Nanobody design against an ABM domain-containing protein

An isoleucine on a helix offered a hydrophobic foothold beside an open strand edge on the target, an ABM domain-containing protein from Bacilli. All structures and outcomes here were predictions, with no experiment behind them.

Target sequence: MIRVDFLYKVKTSDLPQMMKKFEESIQAEFQSTPSNVKIEMAFYKENETTLISLNIYYNSEKDYELRTKFERSQQGWLNIWFKENDIFELVSQNVFFVQ

Starting nanobody: QVQLQESGGGLVQAGGSLRLSCAASGSTYSILLSGWYRQAPGKEREFVAGISWDGKTKYADSVKGRFTISRDNAKNTVYLQMNSLKPEDTAVYYCAVFEMREDYGDPTLITMILYWGQGTQVTVSS

Structure prediction before any mutation:
């Protein structure tokens, strides 16, 4: 089992739009491989800035790679996450082995 | 823990109809969305239909107009009505569900878990 930790930064005023991106991302058309996925999300607000901790548990590193490849092969996914000058910054992304 | 039980699969002639059911049990939290997927022998699992918590539906192009997804919230059950079945619809059909839990605190924690059913066989003969 692995956990992939994403840390995002947004303007606090953009938090509703950021939450819509996460809601769109979990829609059924983006789910491909037969593995259970656990997602944990937490928020830290600093005046005008919000940090978003997103931790996703995958059964394996291979499962993470396959799911990521499937997501990025779809124009709908690219429209959510790969716009120029979007509202968020990906501050860090780290892979952890969990047992 | 959420447990998913698919039912309603079987053997049917081309042009026939089947209704698949996916009953979710063991959940005390919100169900965000439900979906149906299928996998034919030697092929990858593909999306068939999805329904979100607000009732918005989506369909794969190959089934649009023939299949209808619906939900009974009182029974925590999602249905797939399959009409005008074709031999190429032959597959194992899987349901999947995202469950959400909010744990209020400082900070607030949102947990979402994707669960898969074990599948039900649909066979469409010519």
């Amino acid at each position: 089992m692995i956990r992939v930790d994403f840390l995002y930064k947004v303007k606090t005023s953009d938090l509703p739009q950021m939450m819509k991106k996460f809601e769109e991302s979990i829609q059924a058309e983006f789910q491909s491989t037969p593995s259970n996925v656990k997602i944990e999300m937490a928020f830290y607000k600093e005046n005008e800035t919000t940090l978003i901790s997103l931790n996703i548990y995958y059964n394996s590193e291979k499962d993470y790679e396959l799911r990521t490849k499937f997501e990025r092969s779809q124009q709908g996914w690219l429209n959510i996450w790969f716009k120029e000058n979007d509202i968020f910054e990906l501050v860090s992304q780290n892979v952890f082995f969990v047992q | 823990q959420v447990q998913l039980q698919e039912s309603g699969g079987g053997l049917v002639q081309a042009g026939g109809s089947l209704r698949l059911s996916c009953a979710a049990s063991g959940s005390t939290y919100s169900i965000l969305l439900s979906g149906w997927y299928r996998q034919a022998p030697g092929k990858e699992r593909e999306f068939v239909a999805g329904i979100s918590w607000d009732g918005k539906t989506k369909y794969a192009d190959s089934v649009k107009g023939r299949f209808t997804i619906s939900r009974d919230n009182a029974k925590n059950t999602v249905y797939l009505q399959m009409n005008s079945l074709k031999p190429e619809d032959t597959a194992v059909y899987y349901c999947a569900v995202f469950e959400m839990r909010e744990d209020y605190g400082d900070p607030t924690l949102i947990t979402m878990i994707l669960y898969w059913g074990q599948g039900t066989q649909v066979t469409v003969s010519s």

Numbering ran sequentially along each chain, without an antibody scheme. Initially, binder Leu32, Leu33 and Phe98 surrounded that isoleucine, target Ile26. In CDR3, Ile110, Met112 and Leu114 formed backbone hydrogen bonds with target Met41, Ile39 and Val37, while binder Lys58 made a salt bridge to target Glu29. Each mutant was built from and compared with the best nanobody so far, the working design.

The first mutant changed phenylalanine 98 to aspartate and threonine 108 to phenylalanine, with a predicted loss of affinity. Within CDR3, Phe108 gained packing and a backbone bond with target Phe43, but Asp98 gave up the packing against target Ile26, Gln31 and Ile39. A charge in this largely hydrophobic patch may have outweighed the gain.

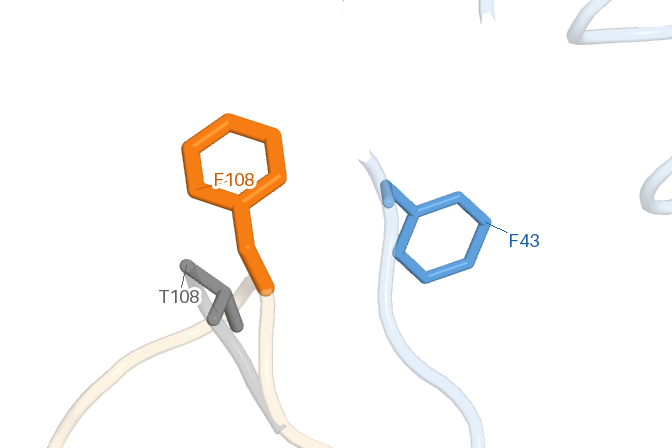
Threonine 108 to phenylalanine beside target Phe43, with the old side chain gray, the new one orange and the target blue. In every panel, a dashed line is a polar contact in that particular model; the text counts only contacts that most of the models share.

Changing glycine 50 to serine, leucine 109 to serine, threonine 111 to arginine and tyrosine 115 to tryptophan was a large loss for predicted binding. Binder Thr111 had rested against target Lys38, so arginine may have introduced repulsion. No reliable pose emerged to check this.

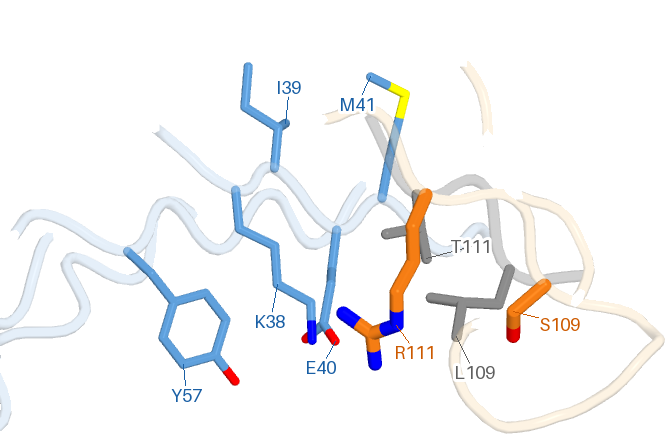
Threonine 111 to arginine and leucine 109 to serine, laid onto the earlier pose near target Lys38 through Met41.

Changing leucine 33 to asparagine and phenylalanine 98 to leucine was likely an improvement. In CDR1, Asn33 traded some packing for a hydrogen bond to the backbone of target Ile26, a job suited to a short amide. The smaller Leu98 still met that isoleucine, and CDR3 gained packing along target Met41 through Phe43. Both replacements entered the working design.

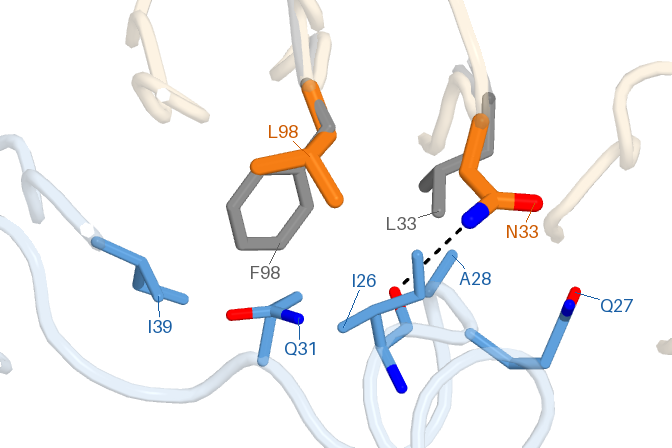
Leucine 33 to asparagine and phenylalanine 98 to leucine near target Ile26, Gln27 and Gln31.

After changing leucine 32 to phenylalanine, asparagine 33 to leucine, serine 52 to phenylalanine and leucine 114 to lysine, the nanobody was expected to bind far less tightly. The pose shifted, binder positions 32 and 33 left target Ile26, and Lys114 lost leucine's contact with target Gln31. Added bulk beside the helix may have displaced the nanobody.

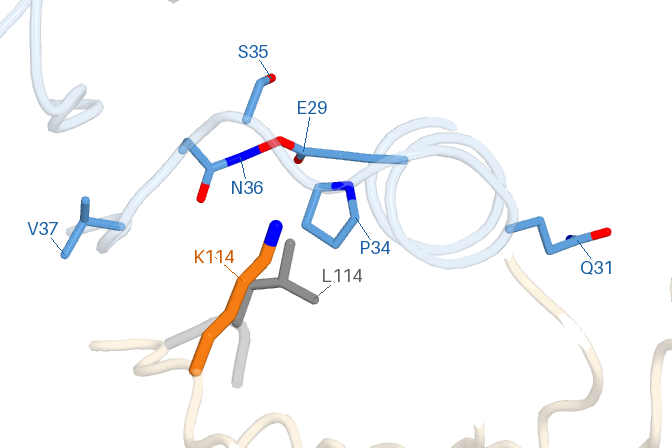
Leucine 114 to lysine near target Glu29, Gln31 and Asn36.

Placed in the working design, isoleucine 110 to valine, methionine 112 to tyrosine, isoleucine 113 to leucine and leucine 114 to isoleucine shifted predicted binding unfavorably. Backbone bonds to the strand survived, but Val110 lost packing with target Phe43 and Tyr112 with target Met41. Side-chain fit apparently mattered alongside backbone pairing.

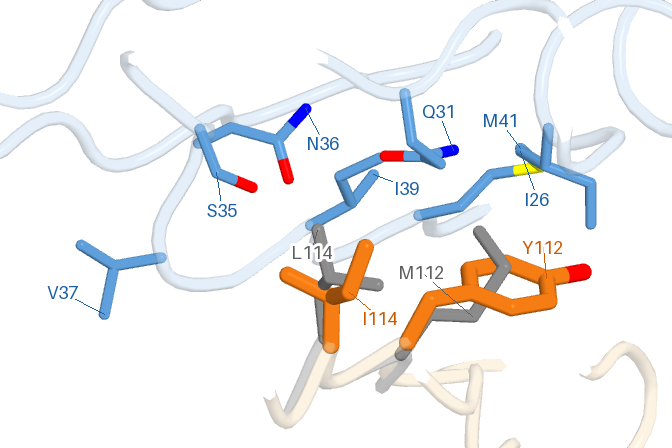
Methionine 112 to tyrosine and leucine 114 to isoleucine near target Ile26, Gln31, Ile39 and Met41.

For asparagine 33 to glutamine, glycine 50 to serine, isoleucine 110 to phenylalanine and leucine 114 to alanine, the prediction was a large loss of affinity. The outgoing residues had engaged target Ile26, Phe43 and Gln31, so both helix and strand contacts were at risk. The mutant could not be placed confidently, leaving the cause unresolved.

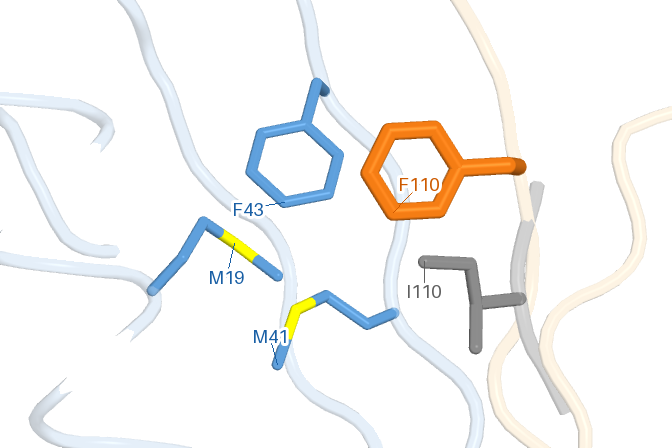
Isoleucine 110 to phenylalanine near target Met19, Met41 and Phe43.

Serine 34 to aspartate with isoleucine 113 to phenylalanine was a loss for modelled binding. Asp34 in CDR1 still only grazed target Ala28, and Phe113 kept contact with target Lys38. However, neighboring CDR3 residues lost packing along target Met41 through Phe43, suggesting a less well seated loop.

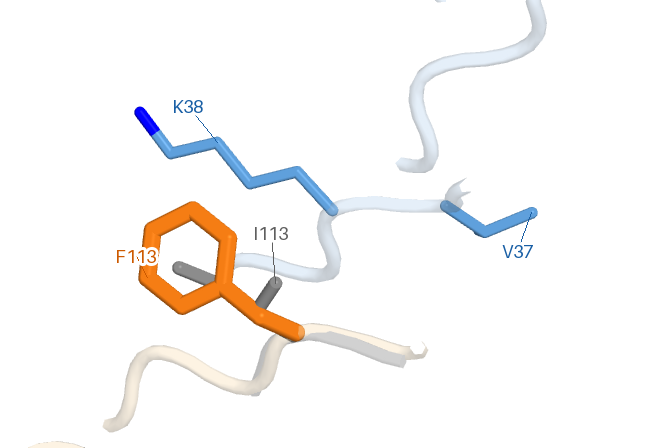
Isoleucine 113 to phenylalanine beside target Val37 and Lys38.

Serine 52 to threonine with lysine 56 to serine was likely a setback. In CDR2, position 52 lost a glancing contact with target Gln27, while position 56 had no lasting contact before or after. The contacts did not explain the result.

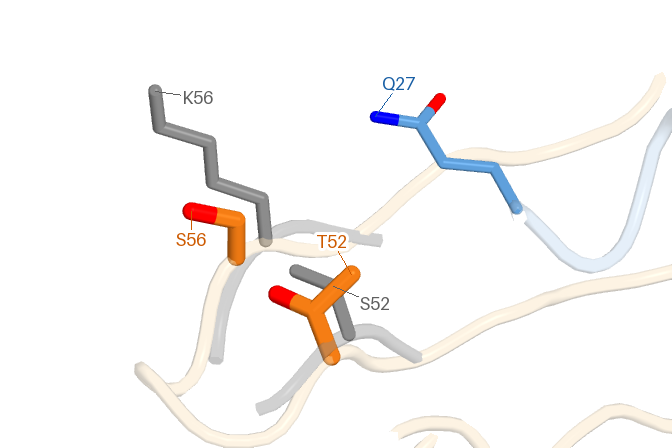
Serine 52 to threonine and lysine 56 to serine, with target Gln27.

Following leucine 114 to glutamate and tyrosine 115 to phenylalanine, the nanobody was predicted to bind about as tightly as before. Glu114 added a hydrogen bond to target Ser35 and a salt bridge to target Arg67, while position 115 stayed unengaged. Lost packing at target Met41 and Ala42 may have offset these gains. Neither replacement was kept.

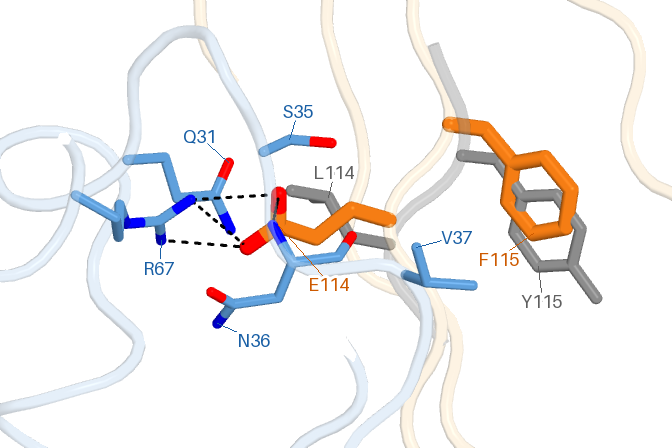
Leucine 114 to glutamate and tyrosine 115 to phenylalanine, with target Gln31, Ser35 and Arg67.

Introduced together, threonine 108 to leucine, leucine 109 to phenylalanine, methionine 112 to leucine and leucine 114 to phenylalanine shifted computed binding favorably. Phe109 spread across target Glu40, Met41 and Ala42. Phe114 reached beyond target Gln31 to Asn36 and Ile39 and paired with the backbone of target Val37. Leu108 and Leu112 preserved their backbone bonds. The broad rings plausibly covered the strand better, though no replacement was tested alone. All four were carried forward.

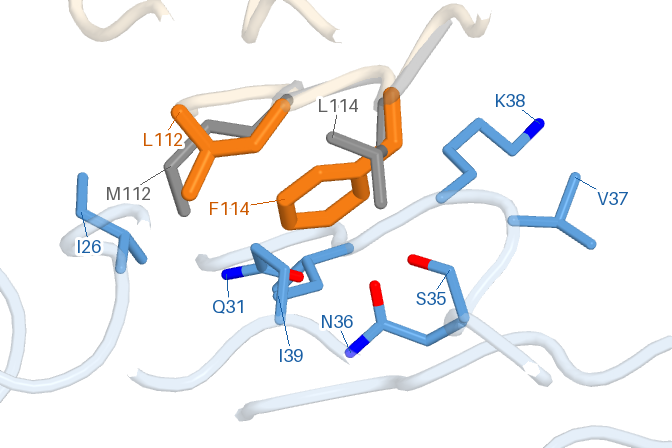
Leucine 114 to phenylalanine and methionine 112 to leucine near target Ile26, Gln31, Asn36 and Ile39.

The next mutant combined asparagine 33 to arginine, lysine 58 to aspartate, leucine 108 to lysine and isoleucine 110 to histidine. Predicted affinity fell sharply, and no dependable pose was found. In the old pose, Asp58 would probably have repelled target Glu29, and target Phe43 would have lost its hydrophobic partners.

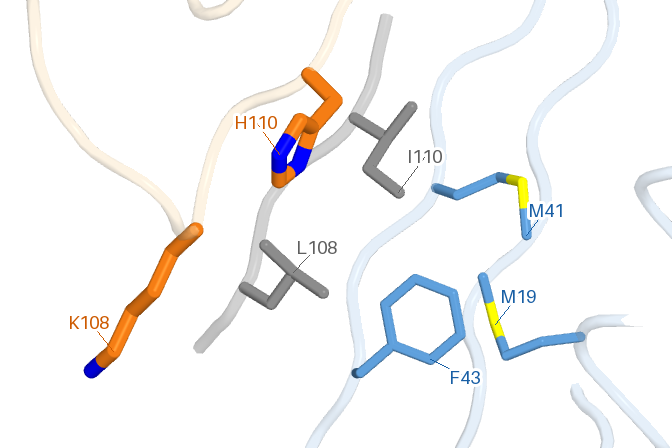
Isoleucine 110 to histidine and leucine 108 to lysine, laid onto the earlier pose near target Met19, Met41 and Phe43.

Changing asparagine 33 to isoleucine, leucine 108 to phenylalanine, threonine 111 to serine and phenylalanine 114 to alanine was a heavy loss for predicted binding. Ile33 lay against the helix but could not hydrogen-bond through its side chain to target Ile26. Ser111 lost packing with target Lys38, and Ala114 seemed too small to cover target Gln31, Asn36 and Ile39.

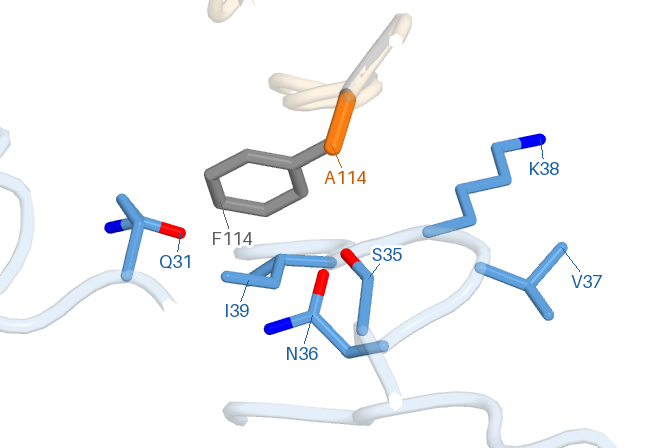
Phenylalanine 114 to alanine near target Gln31, Asn36 and Ile39.

Changing leucine 98 to arginine, glutamate 102 to isoleucine, proline 107 to valine and phenylalanine 114 to asparagine was likely a major setback. Arg98 hydrogen-bonded to target Ile26 and Gln31, and Asn114 to target Asn36, but the ring's packing vanished and position 107 left target Tyr44. The new bonds probably could not repay the lost packing and the cost of stripping water from polar groups.

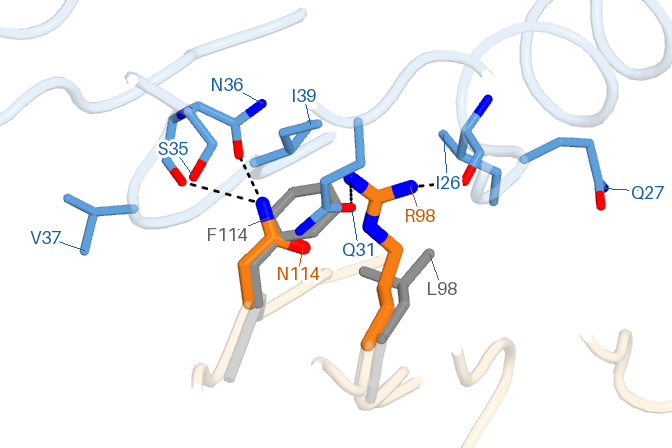
Phenylalanine 114 to asparagine and leucine 98 to arginine near target Ile26, Gln31 and Asn36.

Following serine 52 to histidine, lysine 58 to arginine, leucine 108 to phenylalanine and isoleucine 110 to valine, the nanobody was expected to bind much less tightly. His52 gained packing with target Glu23 and Gln27, and Arg58 and Phe108 kept their predecessors' contacts. Val110 leaned on target Met41 instead of Phe43, which hardly explained so large a drop.

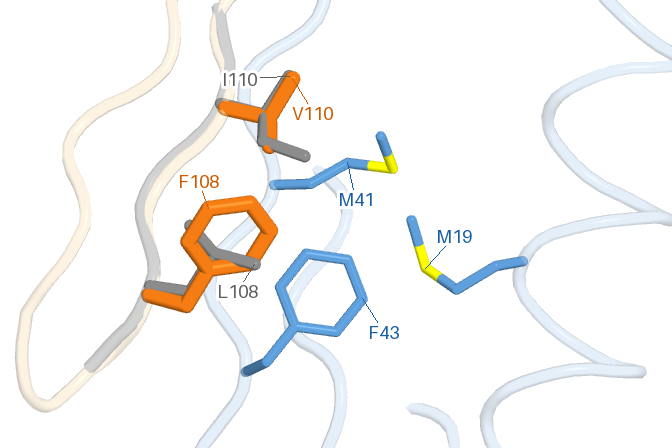
Isoleucine 110 to valine and leucine 108 to phenylalanine near target Met19, Met41 and Phe43.

In the working design, glycine 35 to threonine with isoleucine 113 to leucine shifted predicted binding strongly for the worse. Leu113 still met target Lys38, but hydrogen bonds from binder Tyr37 to target Ala28 and binder Trp53 to target Glu23 disappeared. Binder Gly35 had sat near the helix, where an added side chain may have disturbed the fit.

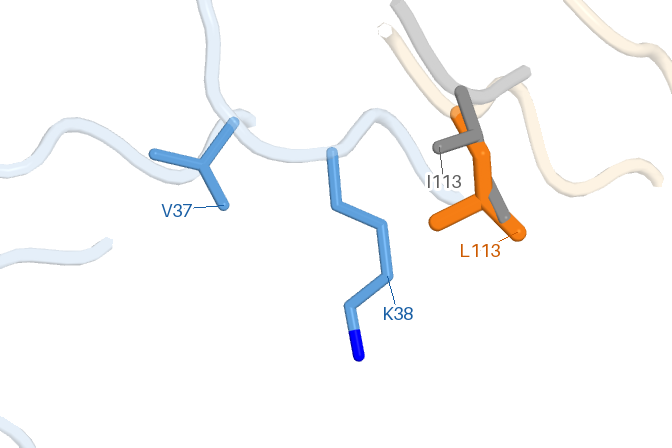
Isoleucine 113 to leucine beside target Val37 and Lys38.

For leucine 98 to isoleucine, glutamate 102 to isoleucine, aspartate 103 to arginine and proline 107 to valine, the prediction was a gain of affinity. Ile98 stayed against target Ile26, Val107 reached target Ala42 as well as Tyr44, and framework Trp116 gained contacts with target Ser32, Thr33 and Ser35. Positions 102 and 103 had no persistent contact, so any contribution was presumably indirect. All four were kept, including two that had appeared in an earlier losing mutant.

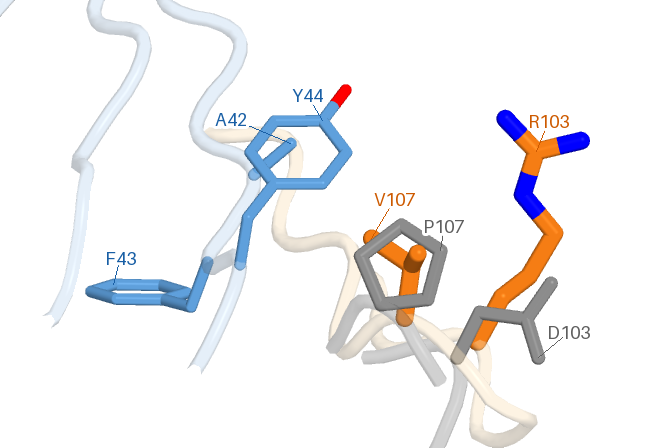
Proline 107 to valine and aspartate 103 to arginine, with target Ala42, Phe43 and Tyr44.

Changing lysine 58 to histidine, leucine 108 to arginine, isoleucine 110 to valine and phenylalanine 114 to tyrosine was a large loss for computed binding. His58 lacked the salt bridge to target Glu29, and neither Arg108 nor Val110 packed against target Phe43. Tyr114 left target Gln31 and gained a hydrogen bond to target Asn36, apparently too little compensation.

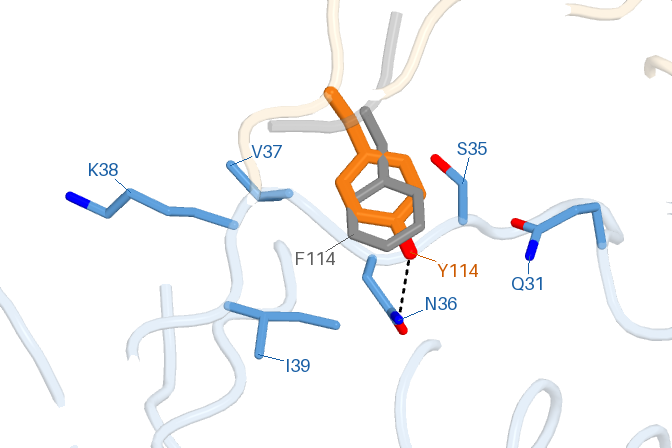
Phenylalanine 114 to tyrosine near target Gln31, Asn36, Val37 and Ile39.

Phenylalanine 109 to proline with isoleucine 110 to valine was likely a severe setback. Packing from these positions onto target Glu40 through Phe43 disappeared, as did the backbone bond between binder Leu108 and target Phe43. Proline's constrained backbone suits strands poorly and may have distorted the pairing, while valine offered less reach.

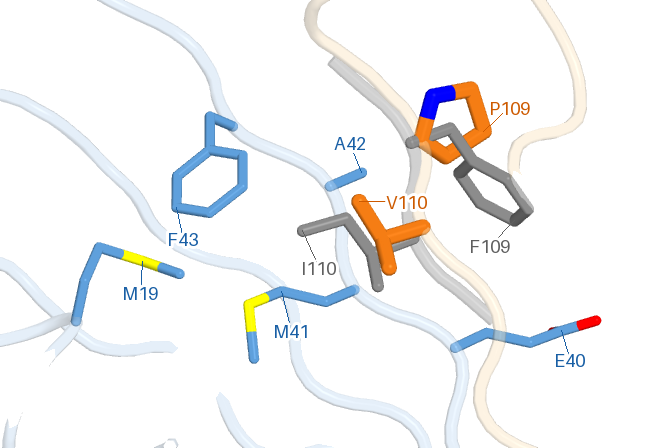
Isoleucine 110 to valine and phenylalanine 109 to proline near target Glu40 through Phe43.

The best design overall carried Asn33, Ile98, Ile102, Arg103, Val107, Leu108, Phe109, Leu112 and Phe114. It had a confidently modelled interface and was predicted to bind far better than the starting nanobody.

Final sequence: QVQLQESGGGLVQAGGSLRLSCAASGSTYSILNSGWYRQAPGKEREFVAGISWDGKTKYADSVKGRFTISRDNAKNTVYLQMNSLKPEDTAVYYCAVIEMRIRYGDVLFITLIFYWGQGTQVTVSS

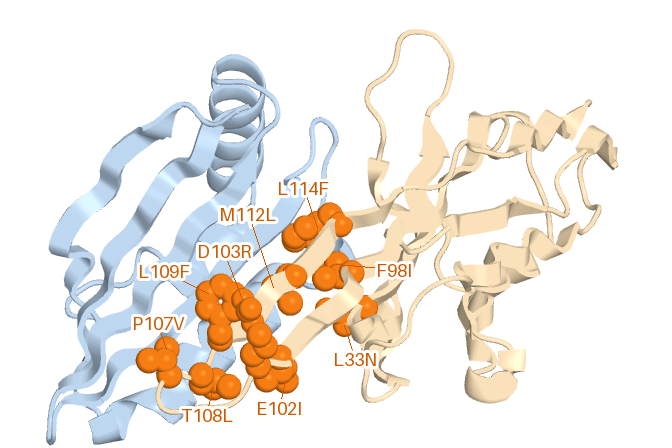
The final complex, with the target pale blue, the binder pale orange and side chains that differ from the start as orange spheres.

The predictions favored a CDR3 paired along the target's strand, with binder positions 108, 110, 112 and 114 bonded to the backbones of target Phe43, Met41, Ile39 and Val37. The preferred side chains were hydrophobic: valine at 107, leucine at 108 and 112, isoleucine at 110, and phenylalanine at 109 and 114. At the helix, they favored aliphatic residues at binder 32 and 98 and asparagine at 33 around target Ile26, with Lys58 facing target Glu29. Binder Tyr37, Phe47, Trp53 and Trp116 completed the interface.

The predictions disfavored mutants with charge at binder 98 or 108, proline at 109, alanine or asparagine at 114, or side chains added at Gly35 or Gly50. Every mutant replacing binder Lys58, Ile110, Thr111 or Ile113 also fared worse. Because replacements always came in groups, these preferences remained inferences, but they consistently argued against trading strand packing for extra polar contacts.